Redesigning a minibinder against a bacterial Fido domain-containing protein

The target was a bacterial Fido domain-containing protein with this sequence: MIQYLSVNQILYIHKRLIEKYGGAIGVRDEGLLKSAIIRPQMSVFGKDAYPSLYLKSAVIFYSIINNHPFFDGNKRTAFGAMHMMLLINGYDLVAQEKEAENFCLRVILDKIKENKIAEWIENHSKKNKSKK

The starting binder had this sequence: SKKAAEEEAQRAIDGVLAEAKKKNLSDAEIKMRIVAFFLEFGPKVALDTLVKQVMAAAKKFPEFYDVAKKAVGSFLYALYMAERGASSSGSNN

Predicted complex (target, then binder):
């Protein structure tokens, strides 16, 4: 069963990143924030709209970047949220810093959509082994 | 209060490791629950305190010391990656 990030958990991630990086803390648009956070959980006609963890993680990343719900740190918060969603579902991100940086730039500049983001996440993550 | 939140957090992480022992949880499951602990208590308790609390709980359940240390590392690394991996925008570009 897939675990999801709450509004409060994403606000915590945002606050942590802004405190270290700098910039204006806070939510620019609360409705756009709530929309981005609920989107991975949505159903269409009783079916999961985003049926894989990779696609759900891509959707939260895409939606935070494009909805722009914070005054600053939307890109960092989107990446942090995607990474934390993988962690709470038993996956690690295995991308190097430069790979992650280049990918974030591509998404913004080339307007890469959720399915392509999900492919990147799948190719740069590993499931934690259930030893014991 | 701050003290009350810290006490609640310590009880919660001790409970996570106690449950892990009772249910014979895998390392992967323990790690997921420790990351969830950081996300739940992060708004209320300083990160350095939460790290100390996880390691204090791991001393009470030494069979989980290594997985707890790895979980702390994974959580801190996720914050680091978001800070650094997405740093192309910013005042110091």
């Amino acid at each position: 069963m897939i675990q999801y990030l709450s509004v409060n958990q994403i606000l915590y991630i945002h606050k942590r990143l802004i405190e270290k990086y700098g910039g204006a803390i806070g939510v620019r648009d609360e409705g756009l924030l709530k929309s981005a956070i609920i989107r991975p959980q949505m159903s269409v006609f009783g079916k999961d709209a985003y049926p894989s963890l990779y696609l759900k993680s891509a959707v939260i990343f895409y939606s935070i970047i494009n909805n722009h719900p914070f005054f600053d740190g939307n890109k960092r918060t989107a990446f942090g949220a995607m990474h934390m969603m993988l962690l709470i579902n038993g996956y690690d991100l295995v991308a190097q810093e430069k790979e992650a940086e280049n990918f974030c730039l591509r998404v913004i500049l080339d307007k890469i959509k959720e399915n392509k983001i999900a492919e990147w996440i799948e190719n740069h993550s590993k499931k934690n082994k259930s030893k014991k | 209060s701050k003290k009350a939140a810290e006490e609640e957090a310590q009880r919660a992480i001790d409970g996570v490791l106690a449950e892990a022992k009772k249910k014979n949880l895998s390392d992967a499951e323990i790690k997921m629950r420790i990351v969830a602990f950081f996300l739940e208590f992060g708004p209320k308790v300083a990160l350095d305190t939460l790290v100390k609390q996880v390691m204090a709980a791991a001393k009470k359940f030494p069979e989980f010391y290594d997985v707890a240390k790895k979980a702390v590392g994974s959580f801190l690394y996720a914050l680091y990656m978001a800070e650094r991996g997405a740093s192309s925008s910013g005042s110091n570009n």

All structures and outcomes described here came from a model's predictions rather than from experiments.

Trial 1 put serine in place of the binder's Met32 and methionine in place of its Leu79, and predicted binding was reduced. Met32 had lain against target Ile88, Asn89 and Gly90. Serine kept Ile88 and hydrogen-bonded to the target backbone at Leu87 and Gly90, while Met79 added target Arg16 and Leu17 to the existing Met84 contact. The new bonds may not have repaid the loss of a long side chain at 32. The starting design remained the baseline.

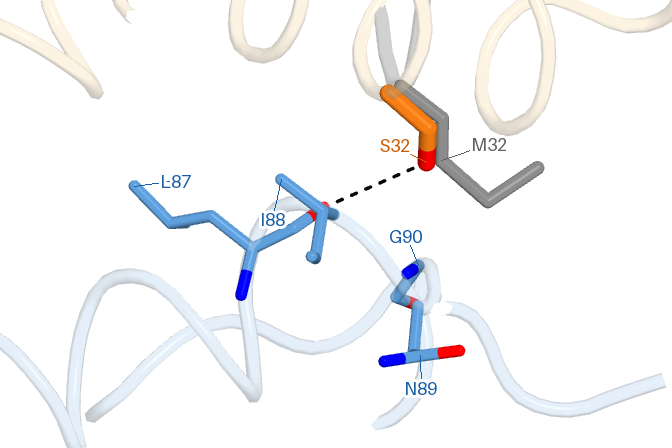
Serine in place of Met32 beside target Leu87 through Gly90, with the old side chain gray, the new one orange and target residues blue. Dashes in these pictures mark polar contacts in a single prediction; the text counts only contacts that most of the models share.

Trial 2, with phenylalanine in place of Tyr80 and threonine in place of Glu83, was predicted to bind worse and was dropped. Without the tyrosine hydroxyl, the ring still touched target Glu97 but could not hydrogen-bond to it. Threonine traded a salt bridge with target Lys20 for a hydrogen bond to target Tyr21. Either loss could have mattered.

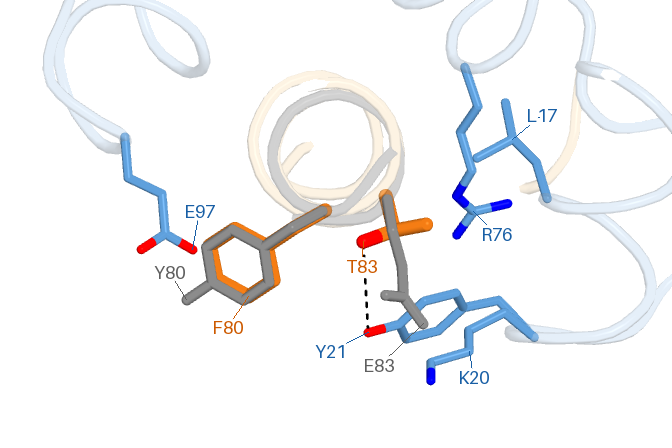
Threonine in place of Glu83 and phenylalanine in place of Tyr80, with target Lys20, Tyr21 and Glu97.

In trial 3, threonine in place of Ala36 and leucine in place of Met81 improved predicted binding. Position 36, in helix 2, only grazed the target before and after. In helix 4, Met81 had touched target His83 and Glu97, whereas leucine settled against Phe79, Glu97 and Ala100. Binder Tyr77 also gained a hydrogen bond to the backbone of target Ala95. A compact hydrophobic side chain plausibly suited this partly nonpolar patch, though it was not tested alone. Both edits entered the baseline.

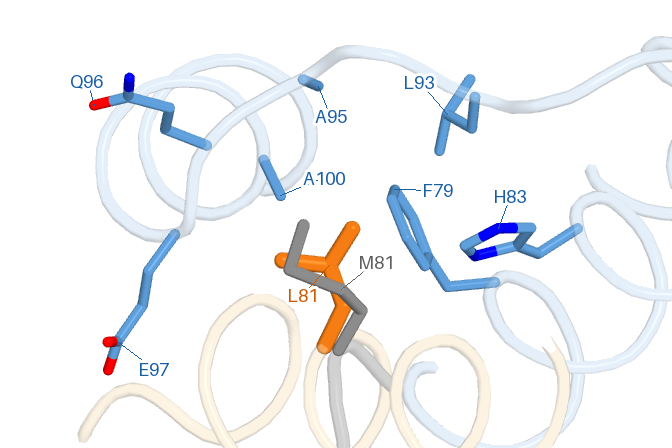
Leucine in place of Met81 among target Phe79, His83, Glu97 and Ala100.

Trial 4 introduced aspartate in place of each of Asn24, Glu40 and Glu83, and glycine in place of Ser87. The result was superior by the score. Asp24 replaced a backbone hydrogen bond to target Lys132 with a salt bridge, and Asp40 turned a faint contact with target Gln9 into a hydrogen bond. Asp83, still against target Tyr21, gained a hydrogen bond to it and a salt bridge with target Arg76, which position 87 now only brushed. The added polar contacts may have helped collectively, and all four edits were carried forward.

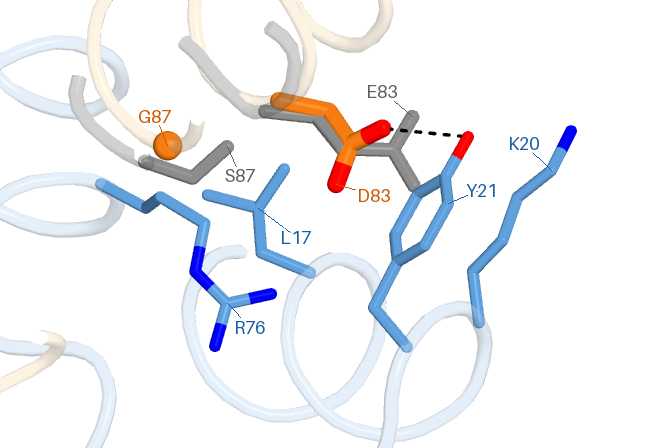
Aspartate in place of Glu83 and glycine in place of Ser87 near target Tyr21 and Arg76.

Trial 5 placed lysine in place of Ser88 and threonine in place of Ser89, leaving predicted binding about unchanged. Lysine made fuller contact with target Glu101, while threonine lost the serine's contact with that residue and its hydrogen bond to target Lys75. Gain and loss may have cancelled, and the baseline stood.

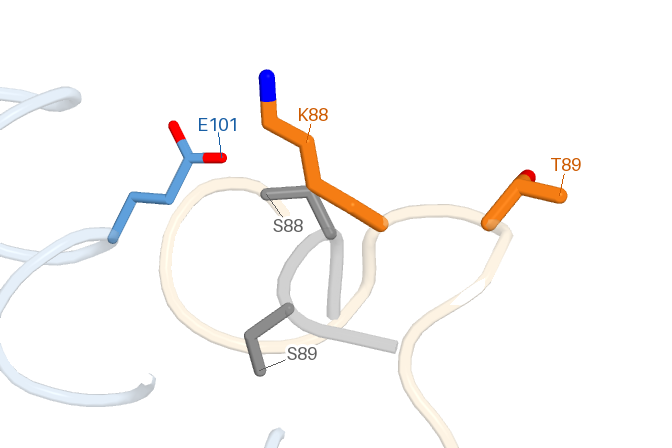
Lysine in place of Ser88 and threonine in place of Ser89 near target Glu101, with the old binder laid onto the new pose.

In trial 6, lysine in place of Met32 and glutamate in place of Asp83 were predicted to be harmless, but were not adopted. Lysine covered target Ile88, Asn89 and Gly90 as methionine had, suggesting that a long carbon chain served here even with a charged tip. Glutamate gave up the bonds to target Tyr21 and Arg76 but formed a salt bridge with target Lys20.

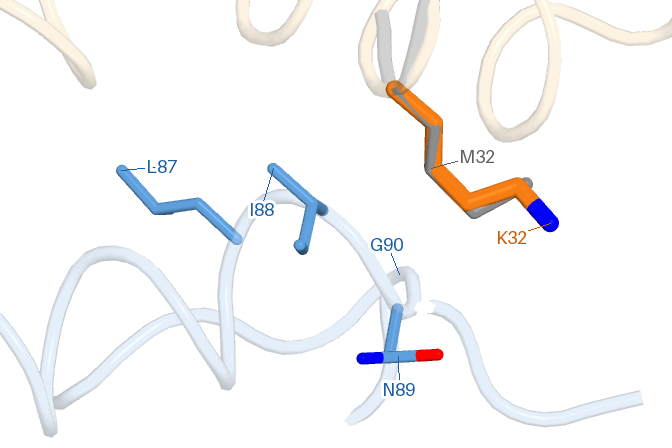
Lysine in place of Met32 beside target Ile88, Asn89 and Gly90.

Trial 7 combined methionine in place of Tyr77 with lysine in place of Leu81. Predicted binding was reduced, so neither was kept. Methionine lost the hydrogen bond to target Ala95, and binder Tyr80 lost its bond to target Glu97. Lysine bonded to the target backbone at Leu93 and Ala95 but abandoned the leucine's packing against Phe79 and Ala100, probably a poor exchange given the cost of stripping water from a charge.

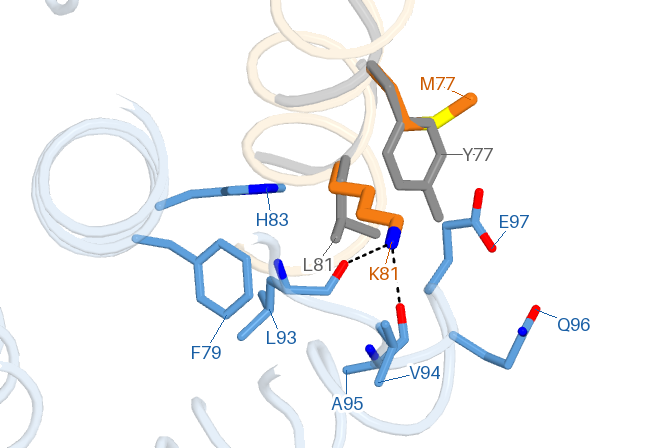
Lysine in place of Leu81 and methionine in place of Tyr77, with target Phe79, Leu93, Ala95 and Glu97.

Trial 8 used glutamate in place of both Lys31 and Leu39, glycine in place of Leu47 and lysine in place of Ala86. It was predicted to bind far worse and was discarded. The model could not place this binder reliably, so only the old contacts offered clues. Lys31 had paired with target Asp92, Leu39 had rested on target Gln9, Ile13 and Met84, Leu47 on target Arg16, and Ala86 on target Lys75 and Phe79. A charge facing Ile13 and Met84 was one likely problem among several.

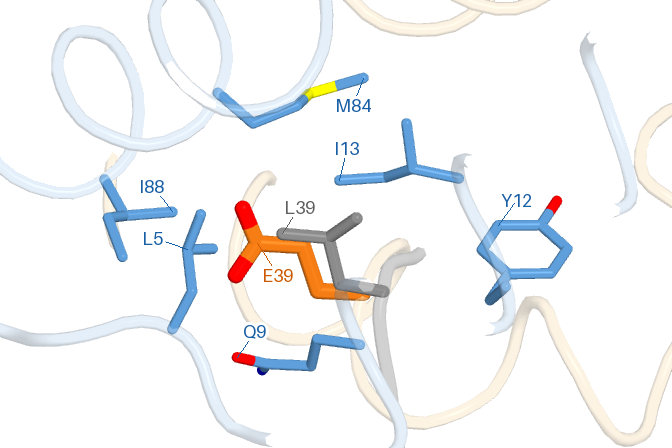
Glutamate in place of Leu39 near target Gln9, Ile13 and Met84, with the variant laid onto the earlier pose.

With arginine in place of Val35 and glutamate in place of Ala86, trial 9 was far inferior by the score and was rejected. Arginine bonded to target Asp92, Asn128 and the Leu87 backbone, but lost the valine's contact with Ile88, and binder Lys31 lost its salt bridge. Glutamate left target Phe79 for Arg76. The new polar bonds apparently did not make up for lost hydrophobic packing.

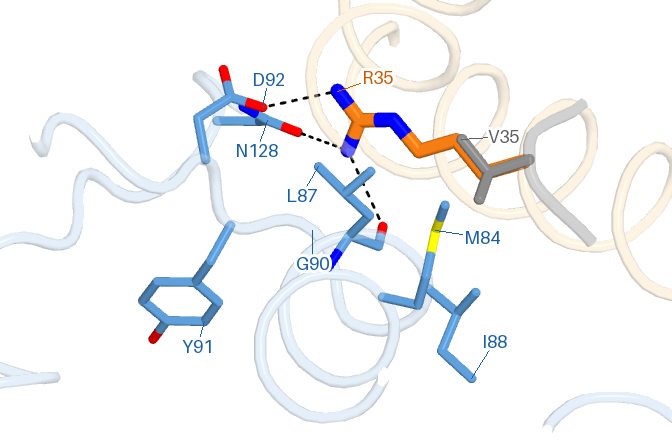
Arginine in place of Val35 among target Leu87, Ile88, Asp92 and Asn128.

Trial 10 tested histidine in place of Asp24 and leucine in place of Pro43, and predicted binding was essentially unchanged. The loop's salt bridge with target Lys132 disappeared, while leucine extended the proline's contact with target Tyr12 to Asn8 and Leu11. Either the salt bridge was worth little or the added packing offset it. The baseline was retained.

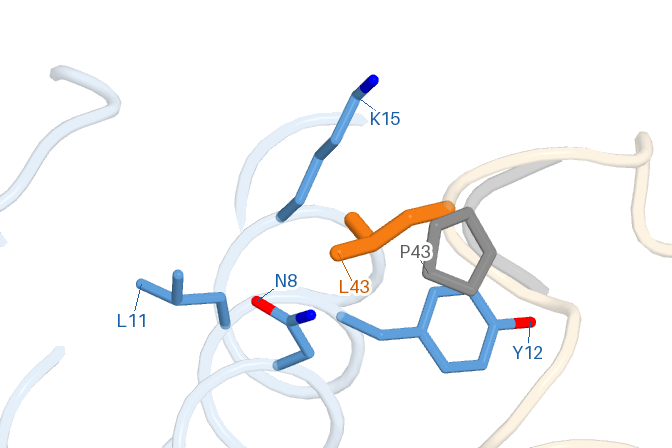
Leucine in place of Pro43 beside target Asn8, Leu11 and Tyr12.

Trial 11 brought histidine in place of Lys31, valine in place of Asp83, glutamine in place of Ser89 and tyrosine in place of Ser91. Together they were predicted to be harmless, and the baseline stayed. The salt bridges to target Asp92 and Arg76 vanished, as did the edited residues' hydrogen bonds to target Tyr21 and Lys75. Valine still touched Tyr21, tyrosine reached target Ile108, and binder Ser74 bonded to Asp92. The lost bonds thus seemed replaceable.

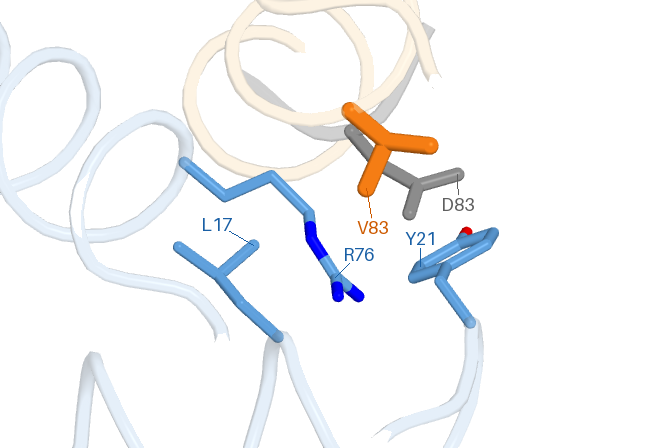
Valine in place of Asp83 near target Leu17, Tyr21 and Arg76.

Trial 12 had phenylalanine in place of Leu79, asparagine in place of Gly87, tyrosine in place of Ser88 and aspartate in place of Asn93. Predicted binding hardly moved, and none was kept. Phenylalanine spread from target Met84 onto Ile13, Arg16 and Leu17, asparagine met target Arg76, and tyrosine lay against target Glu101 and Leu105. Aspartate left target His68, and the bonds from binder Tyr77 and Asp83 to Ala95 and Arg76 were lost, perhaps offsetting the extra packing.

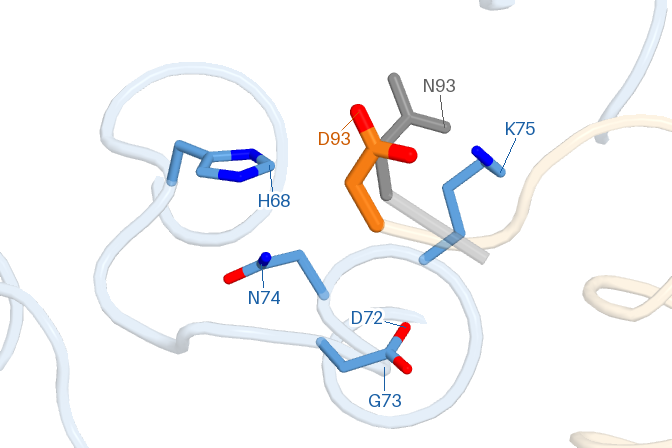
Aspartate in place of Asn93 near target His68 and Asp72 through Lys75.

In trial 13, glutamine in place of Lys70, leucine in place of both Tyr77 and Ala82, and serine in place of Asn93 sharply reduced predicted binding. Position 70 had no steady contact either way, and positions 77 and 93 lost contacts that trial 12 had shed without net harm. Suspicion therefore fell on position 82, where alanine had fitted against target Leu17 and Phe79. Leucine reached Ile13, Leu17 and Arg76 instead, and binder Leu81 also left Phe79, as though added bulk had nudged the helix. The variant was set aside.

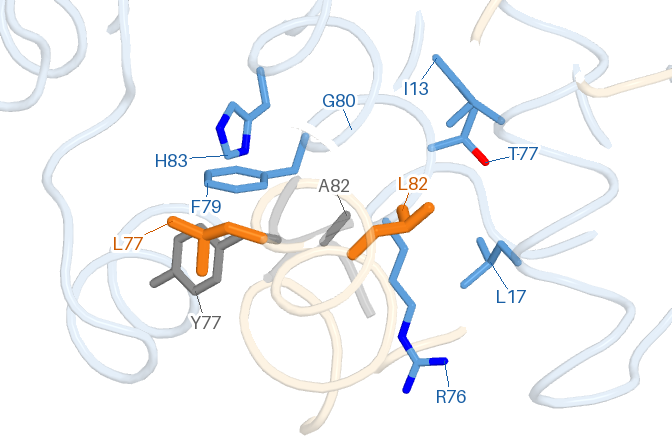
Leucine in place of Ala82 and of Tyr77, with target Ile13, Leu17, Arg76 and Phe79.

Trial 14, with isoleucine in place of Lys31 and phenylalanine in place of Ser88, was level with the baseline by the score and did not replace it. The ring met target Glu101 and Leu105. The salt bridge to target Asp92 again went without net cost, perhaps because binder Ser74 again supplied a hydrogen bond there.

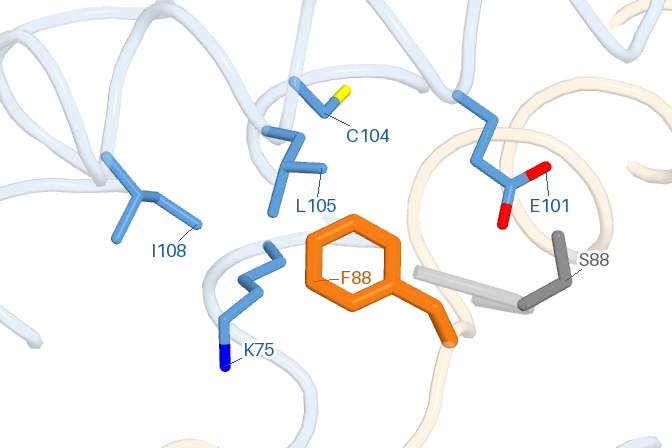
Phenylalanine in place of Ser88 beside target Glu101 and Leu105.

Trial 15 set leucine in place of Phe38, glutamate in place of Leu81, valine in place of Ala82 and glutamine in place of Asn92. This combination was predicted to be very harmful and was dropped. Positions 38 and 92 had only skimmed the target. Glutamate lost the leucine's packing against target Phe79, Glu97 and Ala100, valine kept Phe79 but lost target Leu17, and the binder shifted. Repulsion from Glu97 and crowding at 82 were both plausible causes.

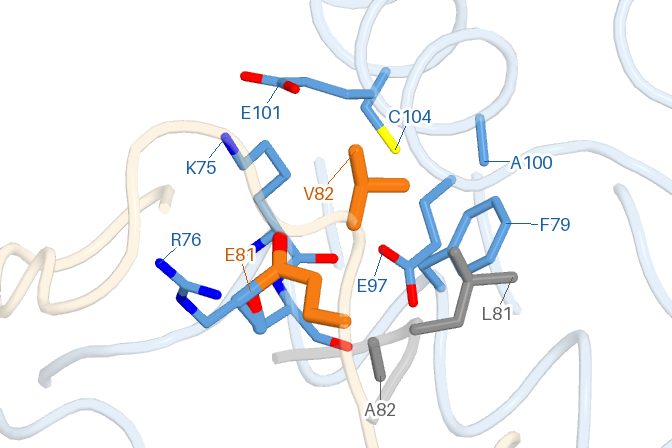
Glutamate in place of Leu81 and valine in place of Ala82 near target Phe79, Glu97 and Ala100, with the old binder laid onto the new pose.

Trial 16, carrying glutamine in place of Ser26 and tyrosine in place of Ala78, was predicted to bind much worse and was not retained. No trustworthy arrangement of the complex emerged. Ser26 had touched target Ser130 from a loop, whereas Ala78 had sat on helix 4 against target His83 and Met84, where a large ring probably had no room.

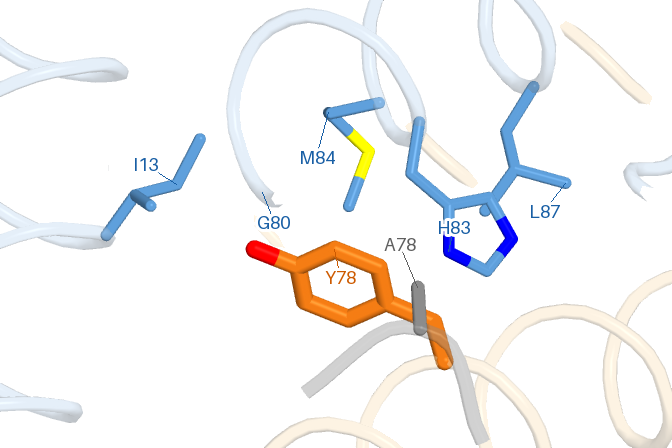
Tyrosine in place of Ala78 near target Gly80, His83 and Met84.

Trial 17 made glycine in place of Ala28, alanine in place of Gly42, glutamate in place of Pro43 and phenylalanine in place of Leu81. Predicted binding was greatly reduced. Glycine traded target Asn128 for a backbone bond to Lys129, and alanine met target Tyr12 as glutamate left it. Phenylalanine kept target Phe79 but exchanged Glu97 and Ala100 for Arg76, Glu101 and Cys104. The binder shifted, its Val35 and Leu39 leaving target Ile88 and Ile13, so the ring may have been too large. The baseline held.

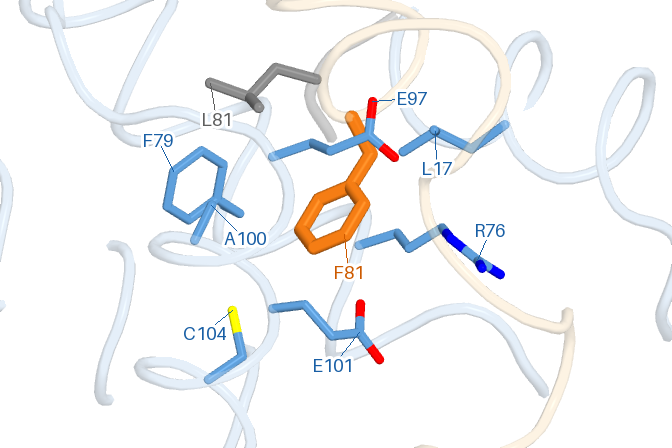
Phenylalanine in place of Leu81 among target Arg76, Phe79, Glu101 and Cys104.

The best design was therefore that of trial 4, which included the edits of trial 3 and was predicted to bind far better than the start, with a confidently modelled interface. Its sequence was: SKKAAEEEAQRAIDGVLAEAKKKDLSDAEIKMRIVTFFLDFGPKVALDTLVKQVMAAAKKFPEFYDVAKKAVGSFLYALYLADRGAGSSGSNN

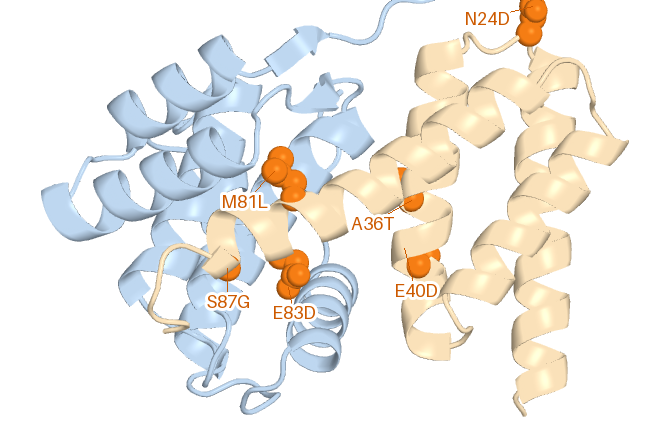
The final complex, with the target pale blue, the binder pale orange and side chains that differ from the start as orange spheres.

Although edits always came in groups, the predictions favored a consistent pattern. Binder helices 2 and 4 carried the interface, with hydrophobic Val35 against target Leu87 and Ile88, Leu39 against target Ile13 and Met84, and Leu81 against target Phe79 and Ala100. They favored small alanines at binder positions 78, 82 and 86, a long side chain at 32, and probably tyrosine at 80, bonded to target Glu97. Aspartates at 24, 40 and 83 belonged to the best design, but positions 24, 31, 83 and the stretch from 87 to 91 tolerated variety. The changes to avoid, by these predictions, were charges at 35, 39, 81 or 86, added bulk at 78 or 82, and an aromatic ring at 81.